Designing a minibinder against a bacterial HAD hydrolase family protein

This site on a bacterial HAD hydrolase family protein poses a mixed chemical problem. Nonpolar isoleucines on its strands lie among loops bearing polar and charged side chains, so a binder has to cover the former while leaving the latter with partners or access to water.

Target sequence: MTQPSLILELPNQTPRIFTDLVLDFTGTLSHDGTLLPGVAQRLTAIAPKLRIAVLTADTFGTAAAQLKDLPVEIHIVRTGSEKADLLRRIGPEKAIVIGNGHNDVPMMNLAGLRIAIIGSEGASGDLLRAAHIVVTDIGYALDLIIHPQRLTATLRD

Starting binder, 89 residues: LWTLEQMKDMMFQVARIFGRVLGRAQASGKNPREIRRVEREFERAARRAERIVRRAARDPSRLEEAREALGRYLDEFERFSRRLFRLRQ

Predicted complex (target, then binder):
Amino acid sequence: MTQPSLILELPNQTPRIFTDLVLDFTGTLSHDGTLLPGVAQRLTAIAPKLRIAVLTADTFGTAAAQLKDLPVEIHIVRTGSEKADLLRRIGPEKAIVIGNGHNDVPMMNLAGLRIAIIGSEGASGDLLRAAHIVVTDIGYALDLIIHPQRLTATLRD
Amino acid sequence: LWTLEQMKDMMFQVARIFGRVLGRAQASGKNPREIRRVEREFERAARRAERIVRRAARDPSRLEEAREALGRYLDEFERFSRRLFRLRQ
């Protein structure tokens, strides 16, 4: 392991090491195709701790244009199966996943830490059942990673 | 990629967290000889990683070697932590 890592201490568990943050773009980082306020700053704060992958089906390059100056890797994927395959290559136990859609369920079920967003575009019920944590704002989700003591408190018995 | 400062910070963080994991295992009263063995193994792993990172601080051409050593140290930390968790059960 030759990249920055995030260590989380969780109650009644061994310490967990995460290496990757995997994010869906549509409905998770964006609203109506536009990157949400405060996301860029938070991703920049996270990049020293985790490798960041943003998943998109962006056939017209709109997401890529908004993300090009950010410290993230952009992956063109279209199906839930493709998202899951990416996670398997990364090492799913060491990945934190944030998503909102039904096609995020396959990768959500594999991830070591699973965060679902209920935003203005809604969220899949199957996704919510798969998640460890549910939040209503992408900023709150990213802040859990920036301030990992909040994750410990949220996941306490 | 880790910077030298990030590697030093990570090593410090790992040592603190391992101390807490070890303390909880010791407090269980279970398997004291095995827990002491894990403690000694971790200390050796920590010293190896520290030496390599310290060398890279004096010789930037060794920075990639230090990153690899820190990666191995993190893998060892996970294994030792799991052993301690099992031993305290």
């Amino acid at each position: 392991m030759t990249q920055p890592s995030l260590i989380l201490e969780l109650p009644n568990q061994t310490p967990r090491i995460f290496t990757d943050l995997v994010l869906d773009f549509t409905g998770t980082l964006s609203h109506d195709g536009t990157l949400l306020p405060g996301v860029a700053q938070r991703l920049t704060a996270i990049a020293p701790k985790l490798r960041i992958a943003v998943l998109t089906a962006d056939t017209f390059g709109t997401a890529a244009a908004q993300l090009k100056d950010l410290p993230v890797e952009i992956h063109i994927v279209r199906t839930g199966s493709e998202k899951a395959d990416l996670l398997r290559r990364i090492g799913p136990e060491k990945a934190i996943v944030i998503g909102n859609g039904h096609n995020d369920v396959p990768m959500m079920n594999l991830a070591g830490l699973r965060i679902a967003i209920i935003g203005s575009e809604g969220a899949s019920g199957d996704l919510l059942r798969a998640a460890h944590i549910v939040v209503t704002d992408i900023g709150y989700a990213l802040d859990l990673i920036i301030h990992p003591q909040r994750l410990t408190a949220t996941l306490r018995d | 990629l880790w910077t030298l400062e990030q590697m030093k910070d990570m090593m410090f963080q790992v040592a603190r967290i391992f101390g807490r994991v070890l303390g909880r295992a010791q407090a269980s009263g279970k398997n004291p000889r095995e827990i002491r063995r894990v403690e000694r193994e971790f200390e050796r792993a920590a010293r190896r990683a520290e030496r390599i990172v310290r060398r890279a601080a004096r010789d930037p051409s060794r920075l990639e070697e230090a990153r690899e050593a820190l990666g191995r140290y993190l893998d060892e930390f996970e294994r030792f932590s799991r052993r301690l968790f099992r031993l305290r059960q």

All structures and binding effects described here come from computation, not from measurement. Each trial modifies the template, meaning the best design so far. Residues belong to the binder unless marked as the target's.

Trial 1. What do R67F, E78H and S81M, all in helix 3, do to binding?

Result: Predicted affinity falls sharply, and the template stays. In the template, E78 lies against target I17 and forms a salt bridge with target K94, while R67 and S81 only graze the target. Histidine lacks the negative charge for that bridge, a plausible cost, but the variant cannot be placed reliably and any of the substitutions could be responsible.

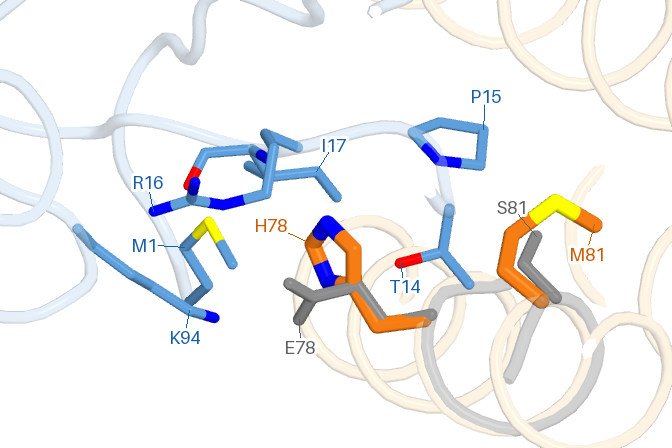
E78H and S81M are overlaid on the template's pose near target T14, P15, I17 and K94, with old side chains gray, new ones orange and target residues blue. Throughout, dashed lines are the polar contacts of just the one model drawn; the text follows the consensus of the predictions, so the two can differ.

Trial 2. How does the design fare with I17L and R20Q in helix 1?

Result: The predicted effect is strongly negative, so neither is kept. I17 rests against target I7, E9 and P15, and R20 pairs with the charge of target E9. No dependable binding arrangement emerges. Leucine's different branching or glutamine's lack of charge may disturb this patch.

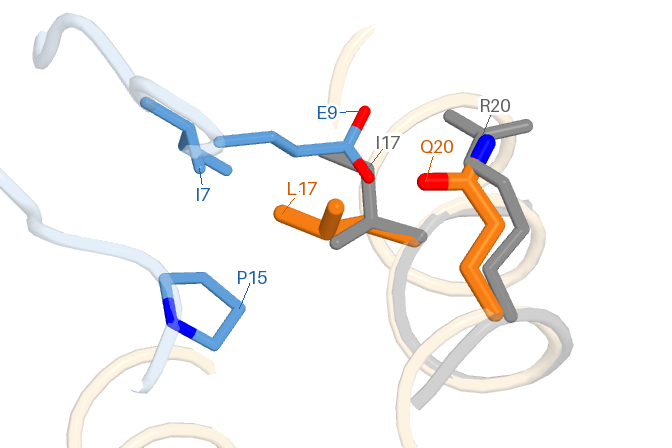
I17L and R20Q are overlaid on the template's pose beside target I7, E9 and P15.

Trial 3. What follows from Q6N in helix 1 with E78Q and R82Q in helix 3?

Result: Predicted affinity falls, and the variant is dropped. N6 gives up a faint contact with target P48, and Q82 still meets target T14. Q78 stays against target I17 but loses the bridge to target K94, while L74 and F77 slip off target I17. These losses may outweigh a new salt bridge from R24 to target E9.

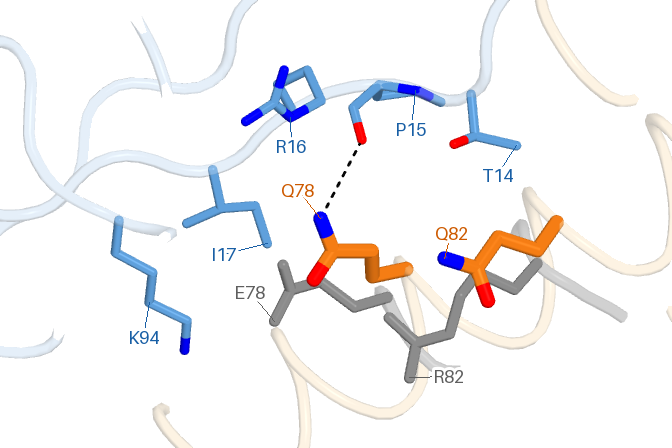
E78Q and R82Q appear with target T14, I17 and K94.

Trial 4. What happens with the helix 3 pair F77L and E78A?

Result: A large fall in predicted affinity leaves the template unchanged. The F77 ring spans target I7, P15 and I17. Leucine probably covers less of this surface, and alanine cannot pair with target K94, though the variant's placement is too uncertain to confirm either explanation.

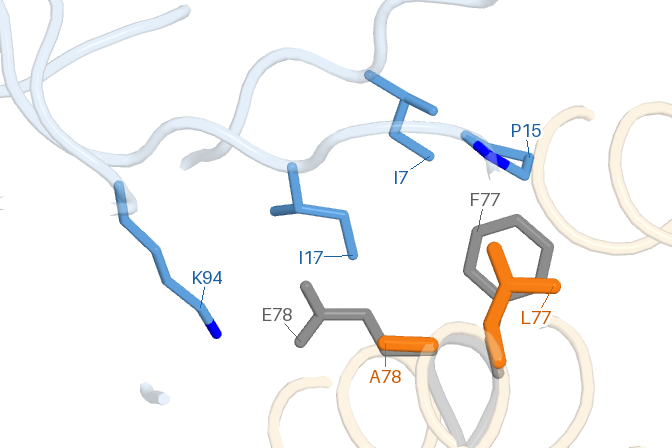
F77L and E78A are overlaid on the template's pose near target I7, P15, I17 and K94.

Trial 5. How do F77I, R82Q and R88K in helix 3 affect binding?

Result: Their predicted effect is strongly negative, and all are discarded. Besides F77's nonpolar contacts, the template has R82 against target T14 and R88 brushing target N12. The variant has no trustworthy placement. Isoleucine may be a poor substitute for a broad, flat ring, although its effect is not isolated.

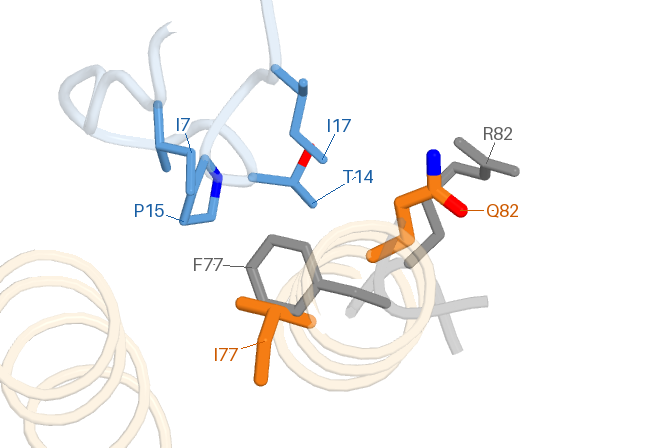
F77I and R82Q are shown with target I7, T14, P15 and I17.

Trial 6. What comes of W2Y in the opening loop and L74W in helix 3?

Result: Predicted affinity falls steeply, and the template stands. W2 lies along target T2, Q3 and P4 and hydrogen bonds to the backbone of target Q3, while L74 meets target I17. Tyrosine might cover the loop less well, or tryptophan might crowd the strand, but the modelled complex is too uncertain to tell.

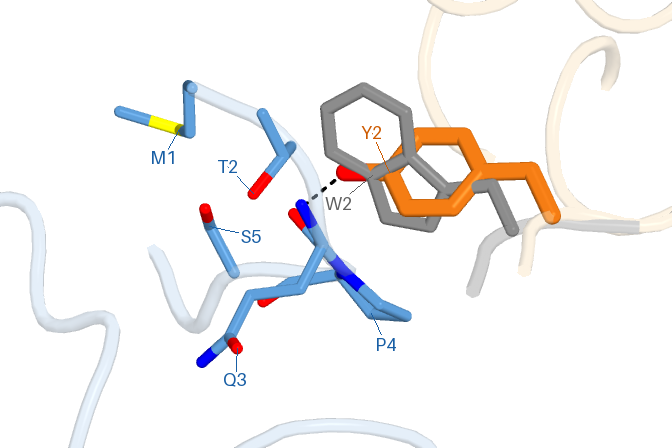
W2Y is shown beside target residues M1 through S5.

Trial 7. What is the effect of L1S in the opening loop and I17V in helix 1?

Result: Predicted affinity rises, and this variant becomes the template. S1 grazes target T2 and P4 as leucine does, and V17 retains the contacts with target I7, E9 and P15. R24 gains a salt bridge to target E9. The smaller valine may let the helix settle more comfortably, but S1 could also contribute.

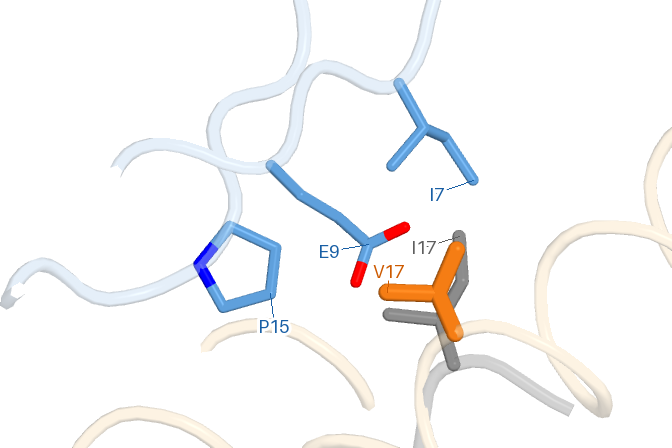
I17V is shown with target I7, E9 and P15.

Trial 8. How does binding respond to V21L in helix 1 with F77Y and R82K in helix 3?

Result: The predicted effect is strongly negative, and none carries forward. V21 and F77 both contact target P15, and R82 contacts target T14. Without a reliable structure for the variant, crowding by leucine and burial of tyrosine's hydroxyl in a nonpolar patch remain only possibilities.

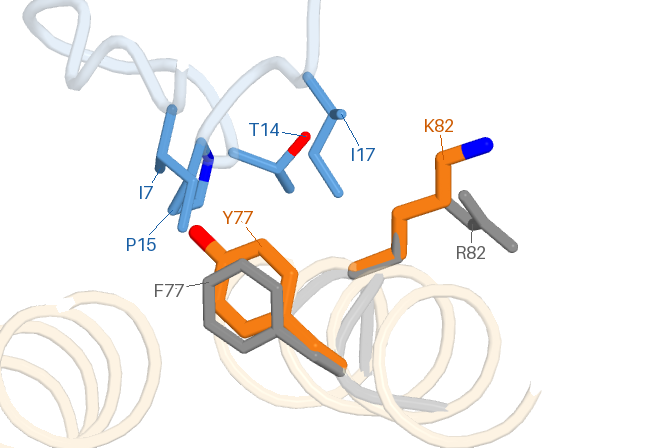
F77Y and R82K are overlaid on the template's pose near target I7, T14, P15 and I17.

Trial 9. What do V14R in helix 1 and E68D in helix 3 bring?

Result: Predicted affinity falls far below that of the template, which is retained. V14 only skims target I7, and E68 skims target T2. The variant finds no convincing fit, perhaps because a long, charged arginine is hard to accommodate beside the nonpolar strand.

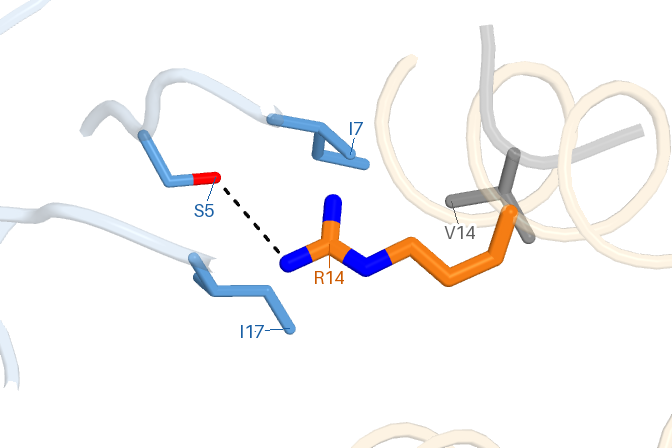
V14R is shown near target S5, I7 and I17.

Trial 10. What happens with M10L and R20S in helix 1 plus F85M in helix 3?

Result: The set has a negative predicted effect and is dropped. L10 keeps the contacts with target S5 and I7, and M85 those with target N12, Q13 and T14. S20 exchanges the salt bridge to target E9 for a hydrogen bond, and W2 loses its packing against target Q3 and P4. These changes may cost more than binder Q13 gains by nestling against target I7 and hydrogen bonding to the backbone of target S5 and I7.

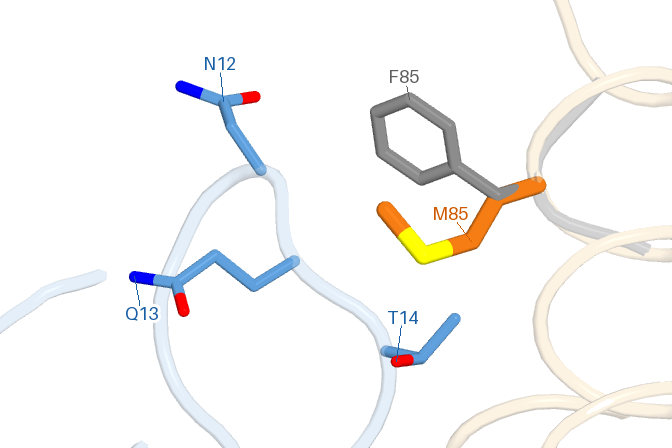
F85M appears near target N12, Q13 and T14, with the old binder overlaid on the new pose.

Trial 11. How do S1T in the opening loop and R24M in helix 1 fare?

Result: Predicted affinity falls sharply, so the template stays. Position 1 still makes only glancing contacts. M24 loses the salt bridge to target E9, and W2 loses both a backbone hydrogen bond with target T2 and its contact with target S5. These losses may contribute, but they do not clearly explain so large a fall.

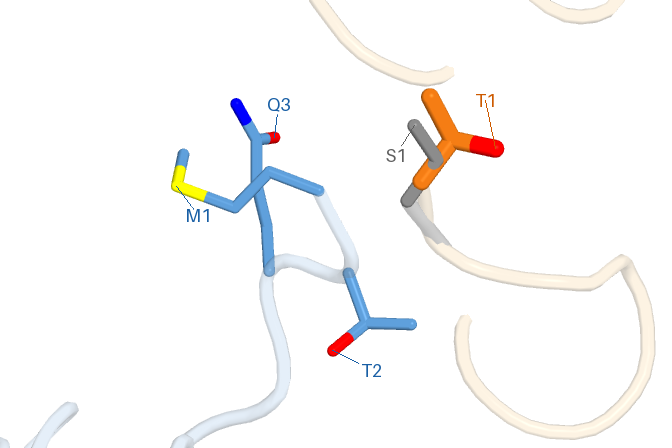
S1T is shown beside target M1, T2 and Q3.

Trial 12. What if S1T is combined with F77R and E78K in helix 3?

Result: The predicted effect is strongly negative, and the variant is set aside. Its placement is unreliable, but chemistry suggests why it suffers. Arginine brings charge where F77 covers target I7, P15 and I17, and lysine would be expected to repel target K94, the partner of E78.

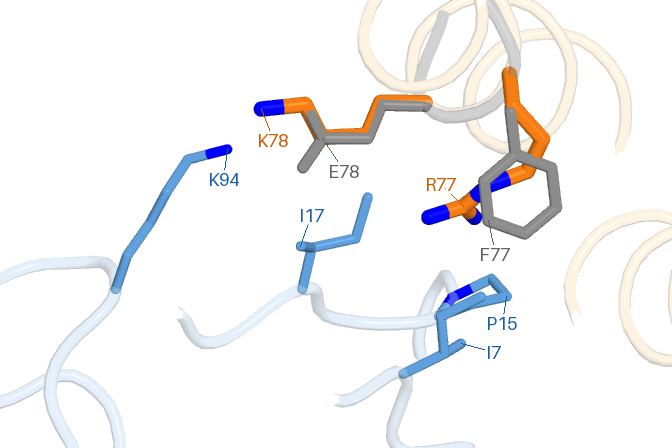
F77R and E78K are overlaid on the template's pose near target I7, P15, I17 and K94.

Trial 13. What follows from M10Y and V21I in helix 1?

Result: Predicted affinity falls a long way, and neither is kept. M10 fits against target S5 and I7, and V21 against target P15. Both replacements are bulkier and may hold the helix away from the target, though no dependable complex is available to show it.

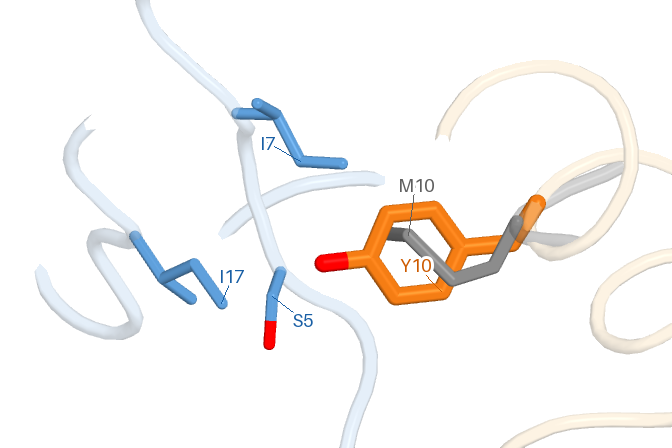
M10Y is overlaid on the template's pose beside target S5, I7 and I17.

Trial 14. How does the design respond to R67I, E68R and F85W in helix 3?

Result: The predicted effect is positive, and all three enter the template. I67 keeps arginine's contact with target T2, while R68 has no lasting partner. W85 lies along target N12, Q13 and T14, where its larger ring may cover the loop better than phenylalanine, although no single substitution can be credited. The gain comes despite losing the R24 bridge to target E9, the W2 backbone bond to target T2 and the S81 contact with target P15, so none of these appears essential.

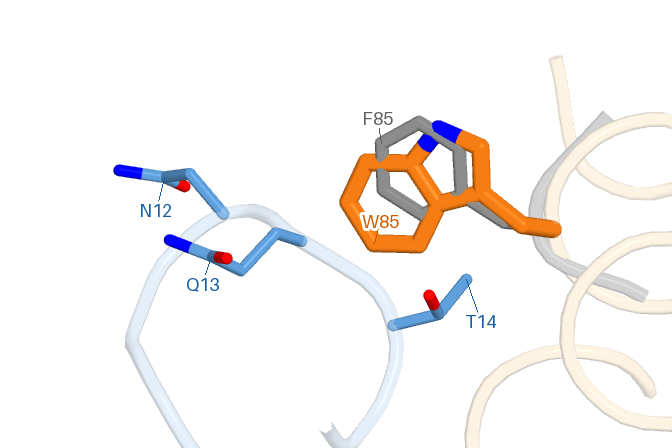
F85W is shown with target N12, Q13 and T14.

Trial 15. What do Q13T in helix 1 and L70M and D75E in helix 3 do?

Result: Predicted affinity rises, and the substitutions are kept. T13 sits snugly against target I7, which glutamine only brushes. Position 70 still has no stable target contact, and E75 just reaches target M1. Threonine's methyl group plausibly suits the isoleucine surface, but its share of the gain is not isolated.

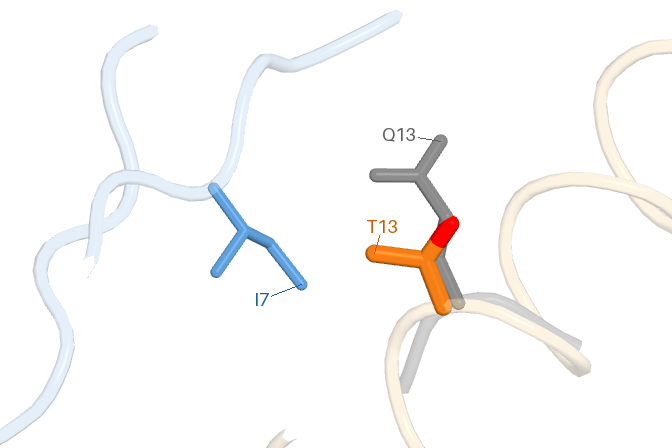
Q13T is shown beside target I7.

The best design overall is that of trial 15, carrying L1S, Q13T, I17V, R67I, E68R, L70M, D75E and F85W. Its predicted binding is far better than the starting design's, and its interface is modelled with confidence.

Final sequence: SWTLEQMKDMMFTVARVFGRVLGRAQASGKNPREIRRVEREFERAARRAERIVRRAARDPSRLEEAIRAMGRYLEEFERFSRRLWRLRQ

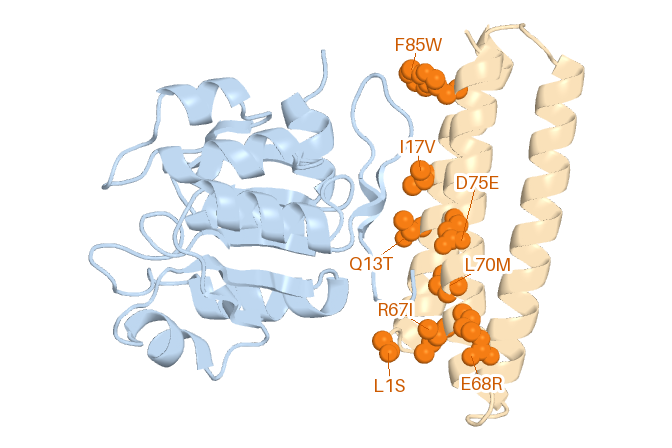
The whole final complex shows the target in pale blue and the binder in pale orange, with side chains that differ from the start as orange spheres.

The predictions favor a closely fitted, largely nonpolar center over target I7, P15 and I17. It is formed by M10, compact side chains at T13, V17 and V21, and L74 and F77. Around it they favor complementary charges, with R20 facing target E9 and E78 facing target K94. Broad aromatic rings cover the loops, W2 along target T2 to S5 and W85 along target N12 to T14. I67 adds contact with target T2, and Q6 hydrogen bonds to the backbone of target P48.

The predictions disfavor replacing F77 or W2, removing the charge at R20 or E78, and adding bulk at positions 10, 14 or 21. Because the substitutions come in groups, each of these preferences is an inference from their combined effects.